The target was a putative pre-16S rRNA nuclease: MRILALDWGSKRVGAAISDEEGKIAFPMEHAIETKNATEEIKKIIIEHNVGRVLVGLPRSTEGSEGHSAGLLRKFASSLAQQTGIEITFLDERFTTVEATKLLRTQGLSEKKQRPIKDNLAAQIMLQRFLDTNSPV

The starting design was a 67-residue minibinder: MSPVEIVREIFKKNGEKLSNLSPAFLIFIVLRLKKEFKPGESYTEVAERVYKEAAEERDKLRKEEQQ

The two are predicted to dock like this:
């Protein structure tokens, strides 16, 4: 069963997808604009037979948490209703920081980092979930 | 040979063009190689295995998108 992980942002949604066995997380190759997210995510679910969706909850800031979290929960509720797919919320603390650190070790400029950082953060979150739920 | 040079050789050997790679996918391969390398294995053999597994899944995902 493929698992799709989403790192929700104001302008872009970072995305990563697992293999069919749910062992390895891959960053998606294409950016998802938040304004188009509902339709693009539904398309991904159908095209890849996604069986589960993970949504990273953003780190809250005082005063903004309620609005951003409310919009995300409304999106997730609508998606679950339309697709019947299980939606799991994850704490995504420090995944963007980890992605930034990893990109620095590869010598990428800040300009080149920006378009890949979102999908890499989603990949880090998804792989962490897969590793935690793997038998060992 | 450095990990970056080994990855570049694996790409060349397999006919992979950098223009066809997402930067996130490239960095994922490099990081996965560093994680999976074990003493007693050839670094080149591990890198080729990591690339082939990742490329195979990438191609599968792309094919699903075309259908």
């Amino acid at each position: 069963m493929r698992i799709l992980a989403l790192d929700w942002g104001s302008k872009r949604v970072g995305a990563a997808i697992s293999d069919e066995e749910g062992k390895i997380a891959f960053p998606m190759e294409h950016a998802i604009e938040t304004k188009n997210a509902t339709e693009e995510i539904k398309k991904i679910i159908i095209e890849h037979n996604v069986g589960r969706v993970l949504v990273g909850l953003p780190r809250s800031t005082e005063g903004s948490e309620g609005h951003s979290a409310g919009l995300l929960r409304k999106f997730a509720s609508s998606l679950a209703q339309q697709t019947g797919i299980e939606i799991t919320f994850l704490d995504e603390r420090f995944t963007t920081v980890e992605a930034t650190k990893l990109l620095r070790t590869q010598g990428l400029s800040e300009k080149k980092q920006r378009p890949i950082k979102d999908n890499l953060a989603a990949q880090i979150m998804l792989q962490r979930f897969l590793d935690t739920n793997s038998p060992v | 040979m450095s990990p970056v040079e080994i990855v570049r050789e694996i790409f060349k050997k397999n006919g992979e063009k950098l223009s066809n790679l997402s930067p996130a996918f490239l960095i994922f391969i490099v990081l996965r190689l560093k994680k999976e390398f074990k003493p007693g294995e050839s670094y080149t053999e591990v890198a080729e295995r990591v690339y082939k597994e990742a490329a195979e899944e990438r191609d599968k995902l792309r094919k699903e998108e075309q259908q």

The site had two hydrophobic patches, one around target Ile24, Phe26 and Pro27, the other around target Leu102, Leu103, Leu108, Ile116 and Leu120. Binder helix 2 bridged them. Helix 3 ran from target Phe26 toward a more polar surface bearing Arg2, Glu20, Glu47 and His48.

All structures and effects were computed, by comparing predicted interfaces, and none was measured. Each variant was made from the best design so far, called the reference, and judged against it. Swaps always refer to the binder.

## Variant 1

Leu21Ala/Pro23Glu changed helix 2, where Leu21 had no steady target contact and Pro23 rested against target Ile116. The pair was predicted to be very helpful and became the reference. Ala21 met target Glu29, Glu23 kept the proline's contact, and binder Asn20 reached target Pro115. A smaller side chain and release from the proline ring may have let this end of the helix settle, although neither swap was tested alone.

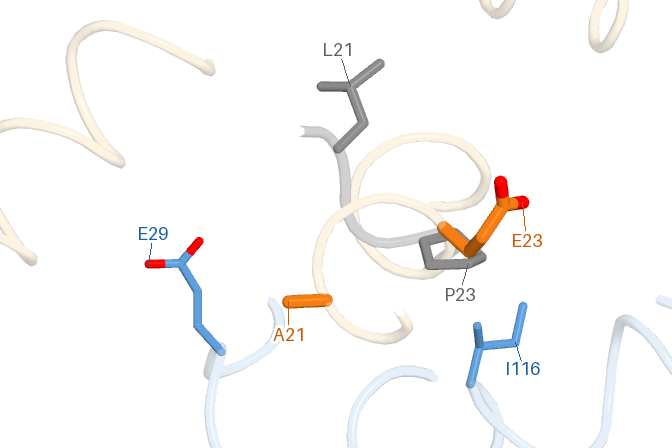
Pro23Glu and Leu21Ala, with old side chains in gray, new ones in orange, and target Glu29 and Ile116 in blue. These views use one predicted model apiece and draw its polar contacts as dashes; only those that persist from model to model count as bonds in the text.

## Variant 2

Asn20Gln/Leu61Ile replaced an asparagine touching target Pro115 and a leucine lying against target Ile17 and His48. The predicted effect was harmful, so the reference stood. Gln20 kept its partner, but Ile61 lost target Ile17. Either that lost packing or the longer amide at position 20 could have been responsible.

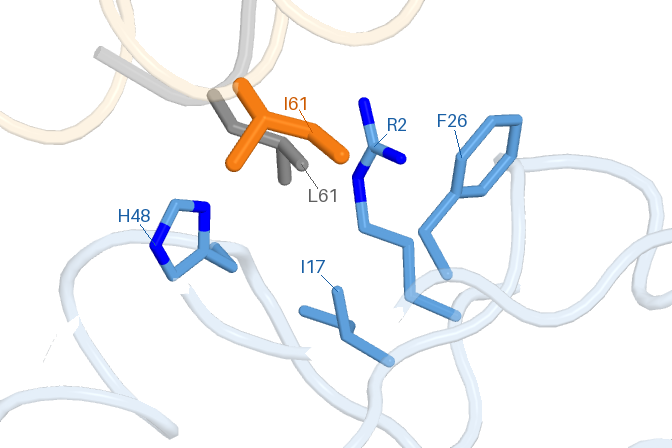
Leu61Ile beside target Arg2, Ile17, Phe26 and His48.

## Variant 3

In Asn20Gln/Ala24Leu, the original residues touched target Pro115 and Pro27, respectively. The combination was predicted to be harmless but offered no gain, and it was not kept. Gln20 held the same contact, while Leu24 spanned target Pro27, Ile116 and Leu120. Binder Glu23 lost its hold on target Ile116. This loss, or a cost from Gln20, may have offset the extra hydrophobic packing.

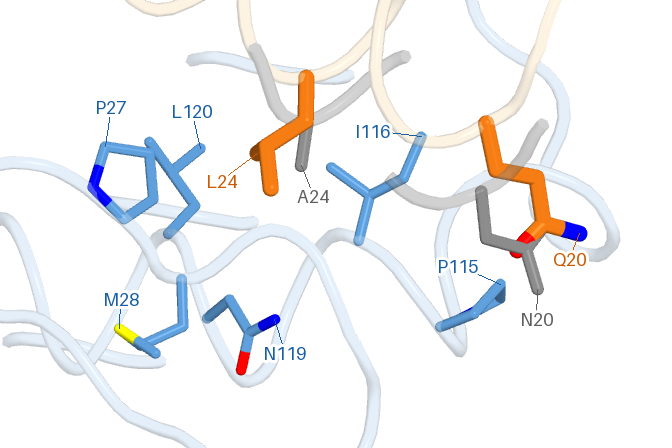
Ala24Leu and Asn20Gln with target Pro27, Pro115, Ile116 and Leu120.

## Variant 4

Before Val4Ile/Glu23Leu/Lys35His, Val4 in helix 1 grazed target Gln106, Glu23 lay against target Ile116, and Lys35 formed a salt bridge with target Asp131. The prediction was neutral, leaving the reference unchanged. Ile4 packed more fully, Leu23 added target Leu108, and binder Ala24 met target Ile116, but His35 had no steady partner. Better packing perhaps balanced the loss of the bridge to a shorter, mostly uncharged side chain.

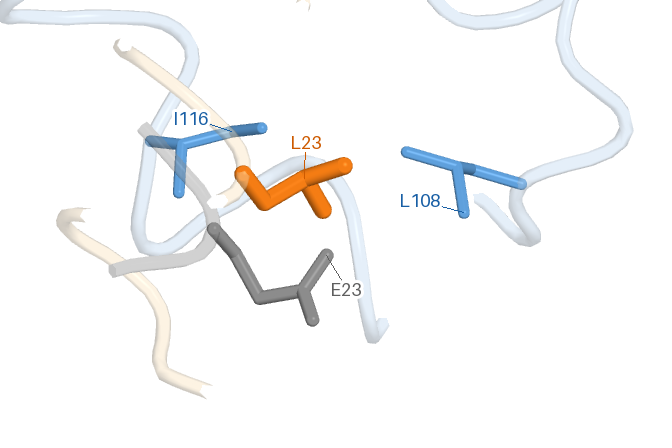
Glu23Leu next to target Leu108 and Ile116.

## Variant 5

Glu23Met/Glu57Met/Arg58Tyr removed three charges. Glu23 had touched target Ile116, while in helix 3 Glu57 had lain against target Asp19 and Phe26, and Arg58 against target Glu29. Predicted to be very harmful, the variant was discarded. The binder could no longer be placed reliably on the target, so no contacts were available to explain the result.

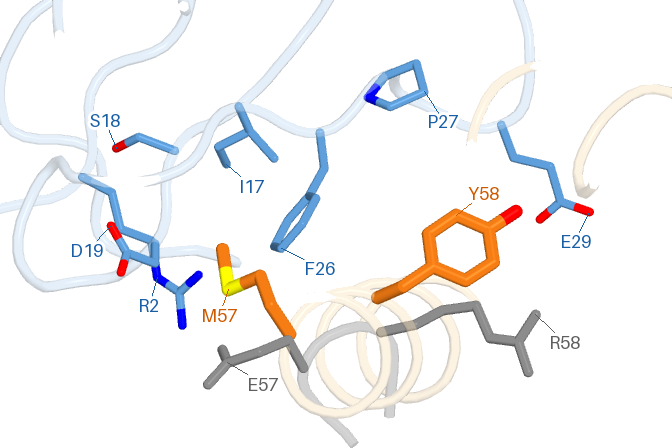
Glu57Met and Arg58Tyr with target Arg2, Asp19, Phe26 and Glu29.

## Variant 6

Asn20Gly/Ala21Ser/Arg32Gln altered helix 2 residues that contacted target Pro115, Glu29 and Ile24, respectively. These swaps were predicted to be harmful and were dropped. Gly20 only brushed target Ile116, Ser21 stayed on target Glu29, and Gln32 made no lasting contact. Thinner packing was a plausible cause, as was the weaker helix preference of glycine and serine.

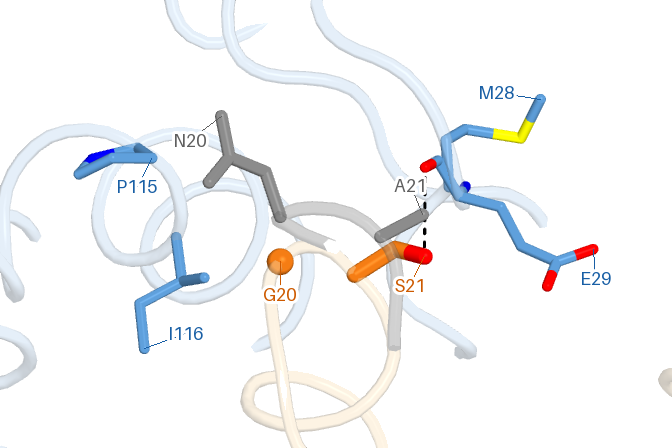
Ala21Ser and Asn20Gly near target Glu29, Pro115 and Ile116.

## Variant 7

Val4Leu/Ala54Leu enlarged two residues that scarcely reached the target: Val4 near target Gln106, and Ala54, in helix 3, near target Phe26. The change was predicted to be helpful, and both swaps entered the reference. Leu4 remained marginal, whereas Leu54 packed against target Ile24 and Phe26, and binder Phe28 gave up its own contact with target Ile24. The contacts suggested that Leu54 filled spare room over the hydrophobic patch, though its contribution was not isolated.

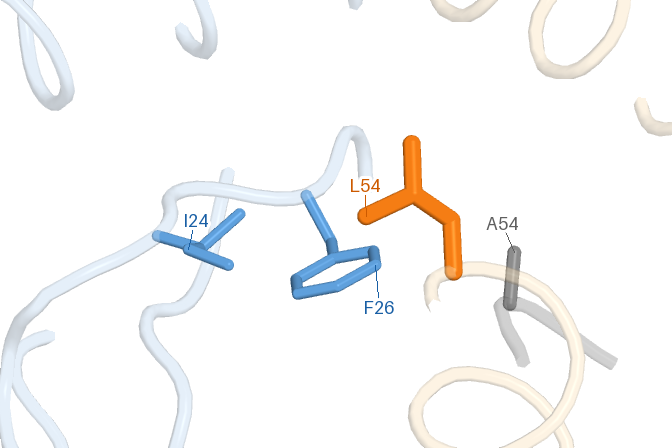
Ala54Leu beside target Ile24 and Phe26.

## Variant 8

Ala24Val/Leu54Val/Leu61Phe involved helices 2 and 3. Ala24 had skimmed target Ile116 and Leu120, Leu54 had covered target Ile24 and Phe26, and Leu61 had sat among target Arg2, Ile17, Phe26 and His48. The set was rejected, its predicted effect being harmful. Val24 engaged target Pro27 and Ile116, and Phe61 kept the leucine's partners, but Val54 lost target Ile24 and binder Lys35 lost its salt bridge. Those losses, or the bulk of Phe61, may have outweighed the new packing.

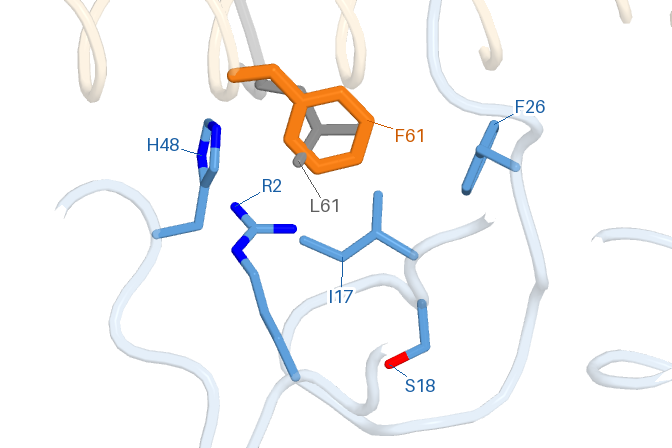
Leu61Phe among target Arg2, Ile17, Phe26 and His48.

## Variant 9

Ile27Leu/Phe28Ala/Glu65Gln replaced an isoleucine on target Leu103 and Leu120, a phenylalanine on target Phe26, Pro27 and Gln123, and a glutamate hydrogen-bonded to target His30 and His48. It was predicted to be strongly harmful and went no further. Leu27 added target Gln106, but Ala28 retained only target Pro27. Gln65 lost the hydrogen bonds, and binder Glu57 lost its salt bridge to target Arg2. Removing the broad aromatic ring was a likely cause, among several.

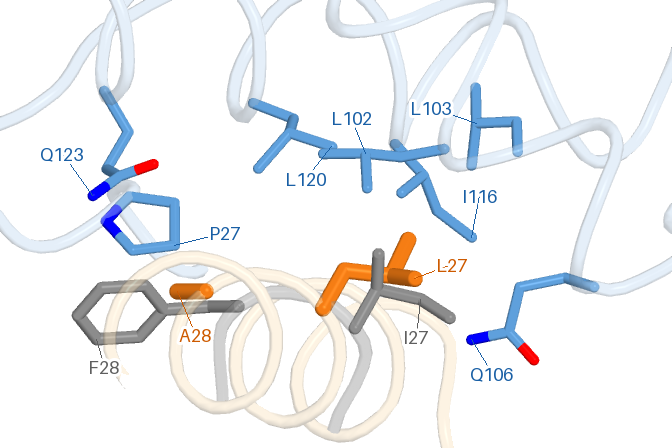
Ile27Leu and Phe28Ala with target Pro27, Leu103, Gln106, Leu120 and Gln123.

## Variant 10

Glu23Leu/Ala24Thr/Leu61Phe changed two residues in light contact with target Ile116, along with the leucine among target Arg2, Ile17, Phe26 and His48. The predicted effect was severely harmful, and the reference was retained. No dependable bound arrangement emerged to show why. Phe61 had now appeared in two unfavorable variants, but each time alongside a β-branched residue at position 24, so either could have fitted poorly.

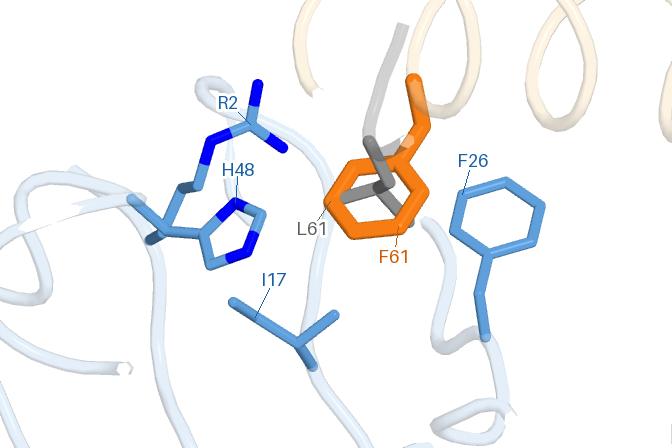
Leu61Phe with target Arg2, Ile17, Phe26 and His48.

## Variant 11

Asn20Arg/Ala21Tyr put large side chains where Asn20 had grazed target Pro115 and Ile116 and Ala21 had met target Glu29. The pair was predicted to be harmful and was set aside. Arg20 lay on target Pro115, and Tyr21 spread over target Glu29, His30 and Ala31. However, binder Lys35 and Glu57 both lost their salt bridges, suggesting that local bulk had shifted the binder at the expense of distant contacts.

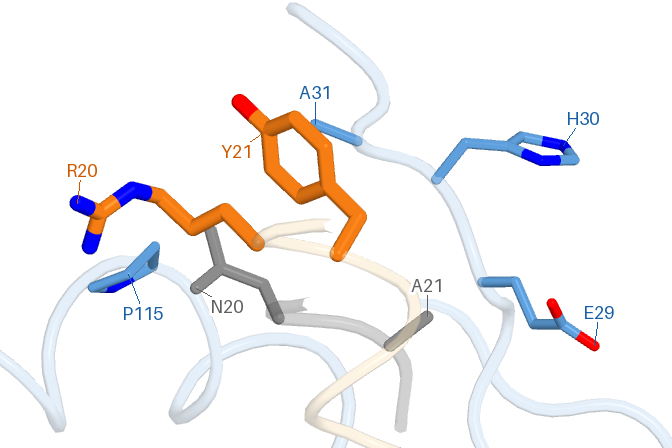
Ala21Tyr and Asn20Arg near target Glu29, His30, Ala31 and Pro115.

## Variant 12

Arg58Lys/Lys60Asp/Glu64Asn altered the polar side of helix 3. Arg58 had touched target Glu29, Lys60 had just reached target Arg2, and Glu64 had made a salt bridge to that arginine and a hydrogen bond to target His48. Together the swaps were predicted to be very harmful, and none was kept. The modelled placement was too uncertain to interpret, although removing the Glu64 carboxylate was a reasonable suspect.

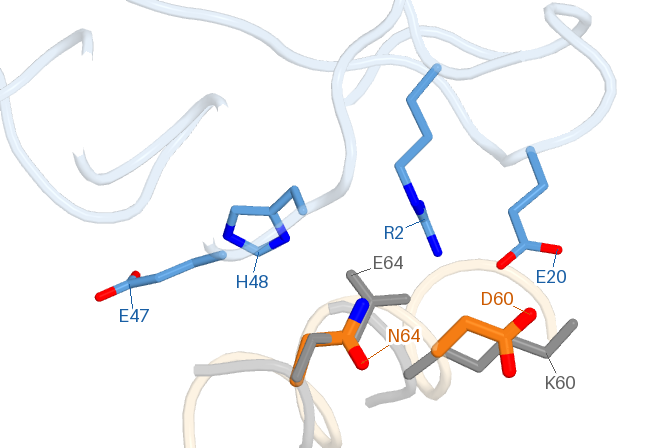
Glu64Asn and Lys60Asp with target Arg2, Glu20, Glu47 and His48.

## Variant 13

In Glu23Asp/Ile27Leu/Leu31Val, the glutamate had brushed target Ile116, the isoleucine had rested on target Leu103 and Leu120, and the leucine on target Leu102. This variant was predicted to be harmful and was not adopted. Asp23 and Val31 kept the same partners, while Leu27 traded target Leu120 for Gln106, Leu108 and Ile116. The contacts gave no clear explanation, but aspartate and valine both favor helices less than the residues they replaced.

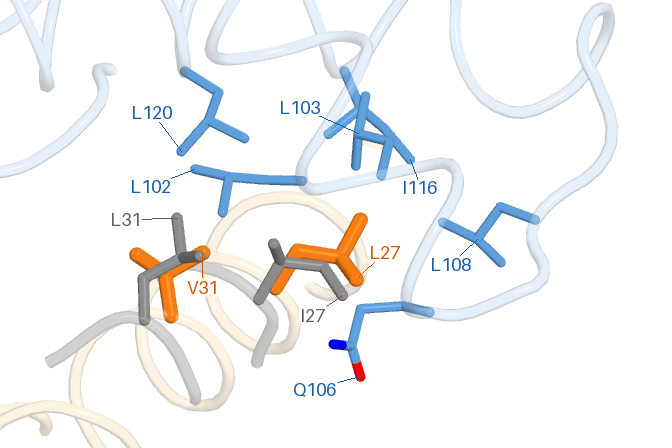
Ile27Leu and Leu31Val with target Leu102, Leu103, Gln106, Leu108, Ile116 and Leu120.

## Variant 14

Glu64Asp/Glu65Asp shortened two acids hydrogen-bonded to target His48. Glu64 had also paired with target Arg2, while Glu65 had bonded to target His30 and lain near target Glu47. The shortening was predicted to be harmful, and the reference held. The hydrogen bonds disappeared, as did the salt bridges from binder positions 57 and 64 to target Arg2, yet Asp65 stayed close to the negative charge of target Glu47. Aspartate apparently supplied the charge without the necessary reach.

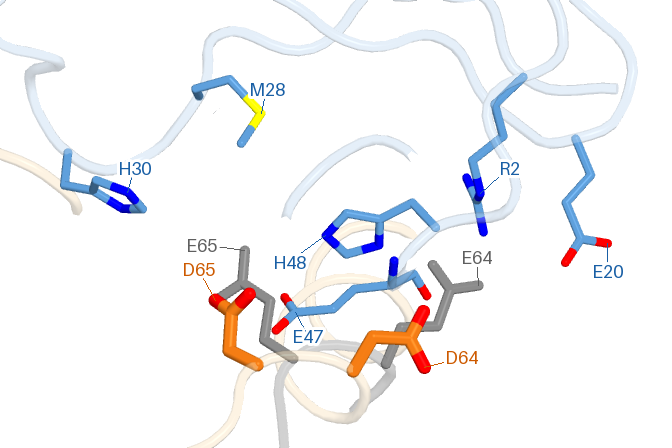
Glu64Asp and Glu65Asp near target Arg2, Glu20, His30, Glu47 and His48.

## Variant 15

Before Ala24Leu/Leu31Gln/Leu61Ile, Ala24 hardly reached target Ile116 and Leu120, Leu31 touched target Leu102, and Leu61 contacted target Arg2, Ile17, Phe26 and His48. Predicted to be helpful, this variant became the reference. Leu24 packed against target Pro27, Ile116 and Leu120, and binder Glu23 gained target Leu108. Gln31 kept its partner, and Ile61 kept all but target Arg2.

Leu24 plausibly helped by joining the two hydrophobic patches, though it was not tested alone. Ile61 and Leu24 had brought no gain in variants 2 and 3, perhaps because each was then paired with Gln20, or because the reference differed.

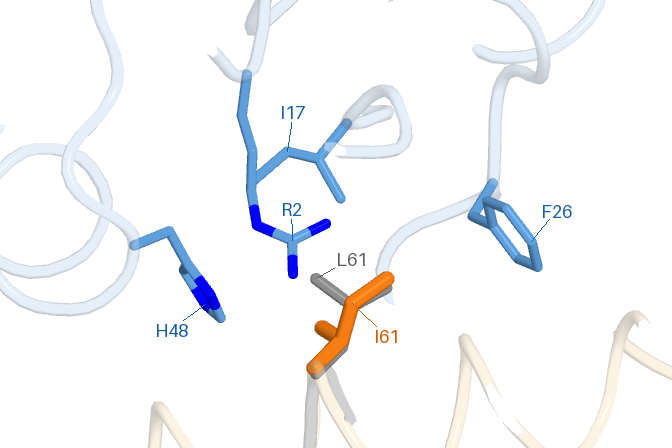
Leu61Ile among target Arg2, Ile17, Phe26 and His48.

## Variant 16

Ser2Thr/Glu56Lys/Glu65Ala changed a loop serine and a helix 3 glutamate, neither in steady contact with the target, together with Glu65, which hydrogen-bonded to target His48. The predicted effect was helpful, and all three swaps were carried forward. Thr2 and Lys56 found no steady partners, and Ala65 only grazed target Glu47 and His48. No new contact explained the gain, but a less negative helix 3 may have suited the nearby acidic target surface.

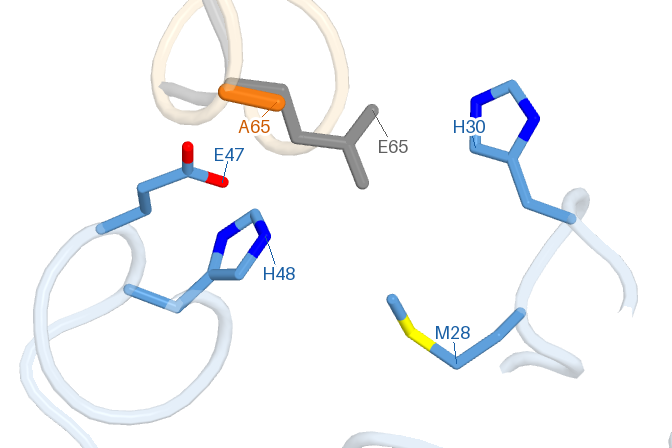
Glu65Ala near target His30, Glu47 and His48.

## Variant 17

Asn20Gln/Phe28Ala replaced the asparagine on target Pro115 and the ring lying against target Ala25, Phe26, Pro27 and Gln123. The pair was predicted to be very harmful and was discarded. Gln20 moved to target Ile116, and Ala28 kept only a glancing contact with target Pro27. As in variant 9, losing the ring probably left a gap in the interface, although Gln20 may have added to the cost.

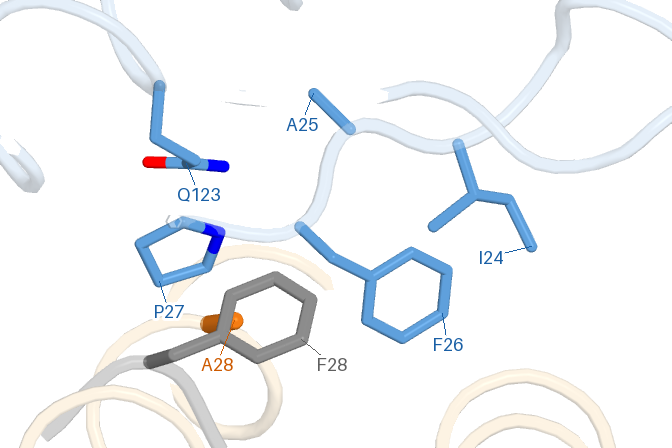
Phe28Ala with target Ala25, Phe26, Pro27 and Gln123.

## The final design and the target's preferences

The best design was variant 16, predicted to be far better than the start: MTPLEIVREIFKKNGEKLSNASELFLIFIVQRLKKEFKPGESYTEVAERVYKELAKERDKIRKEAQQ

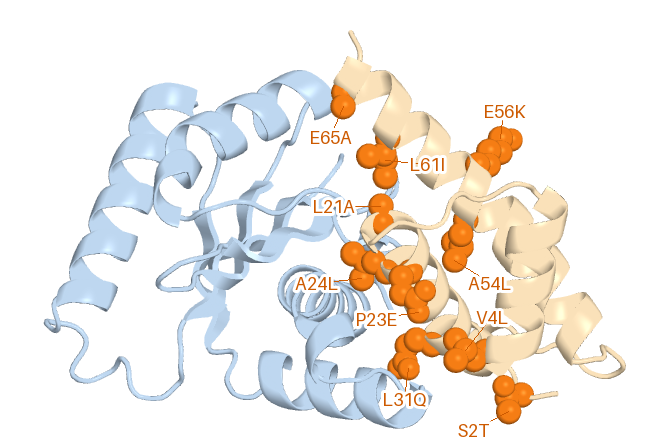
The final complex, with the target in pale blue, the binder in pale orange, and side chains that differ from the start as orange spheres.

Because every variant combined swaps, preferences at single positions remained inferences. The predictions favored a continuous hydrophobic face on the binder: an aromatic Phe28 over target Phe26 and Pro27, Leu24 linking target Pro27 to Ile116 and Leu120, Ile27 against the patch around target Leu103, and Leu54 on target Ile24 and Phe26. Binder position 61 suited an aliphatic leucine or isoleucine, position 21 a small alanine, and position 31 accepted glutamine.

Around this face, the favored design used long charged side chains, with binder Glu57 and Glu64 pairing with target Arg2, Lys35 with target Asp131, Lys60 with target Glu20, and Arg62 with target Glu29. The acid at binder position 65 was dispensable.

The predictions argued most strongly against combinations that removed the binder's Phe28 ring or the charge at 57 or 64, or that joined Phe61 with Leu23 and Thr24. They also disfavored sets that shortened the acids at 64 and 65, added bulk at 20 and 21, or introduced poor helix formers into helix 2.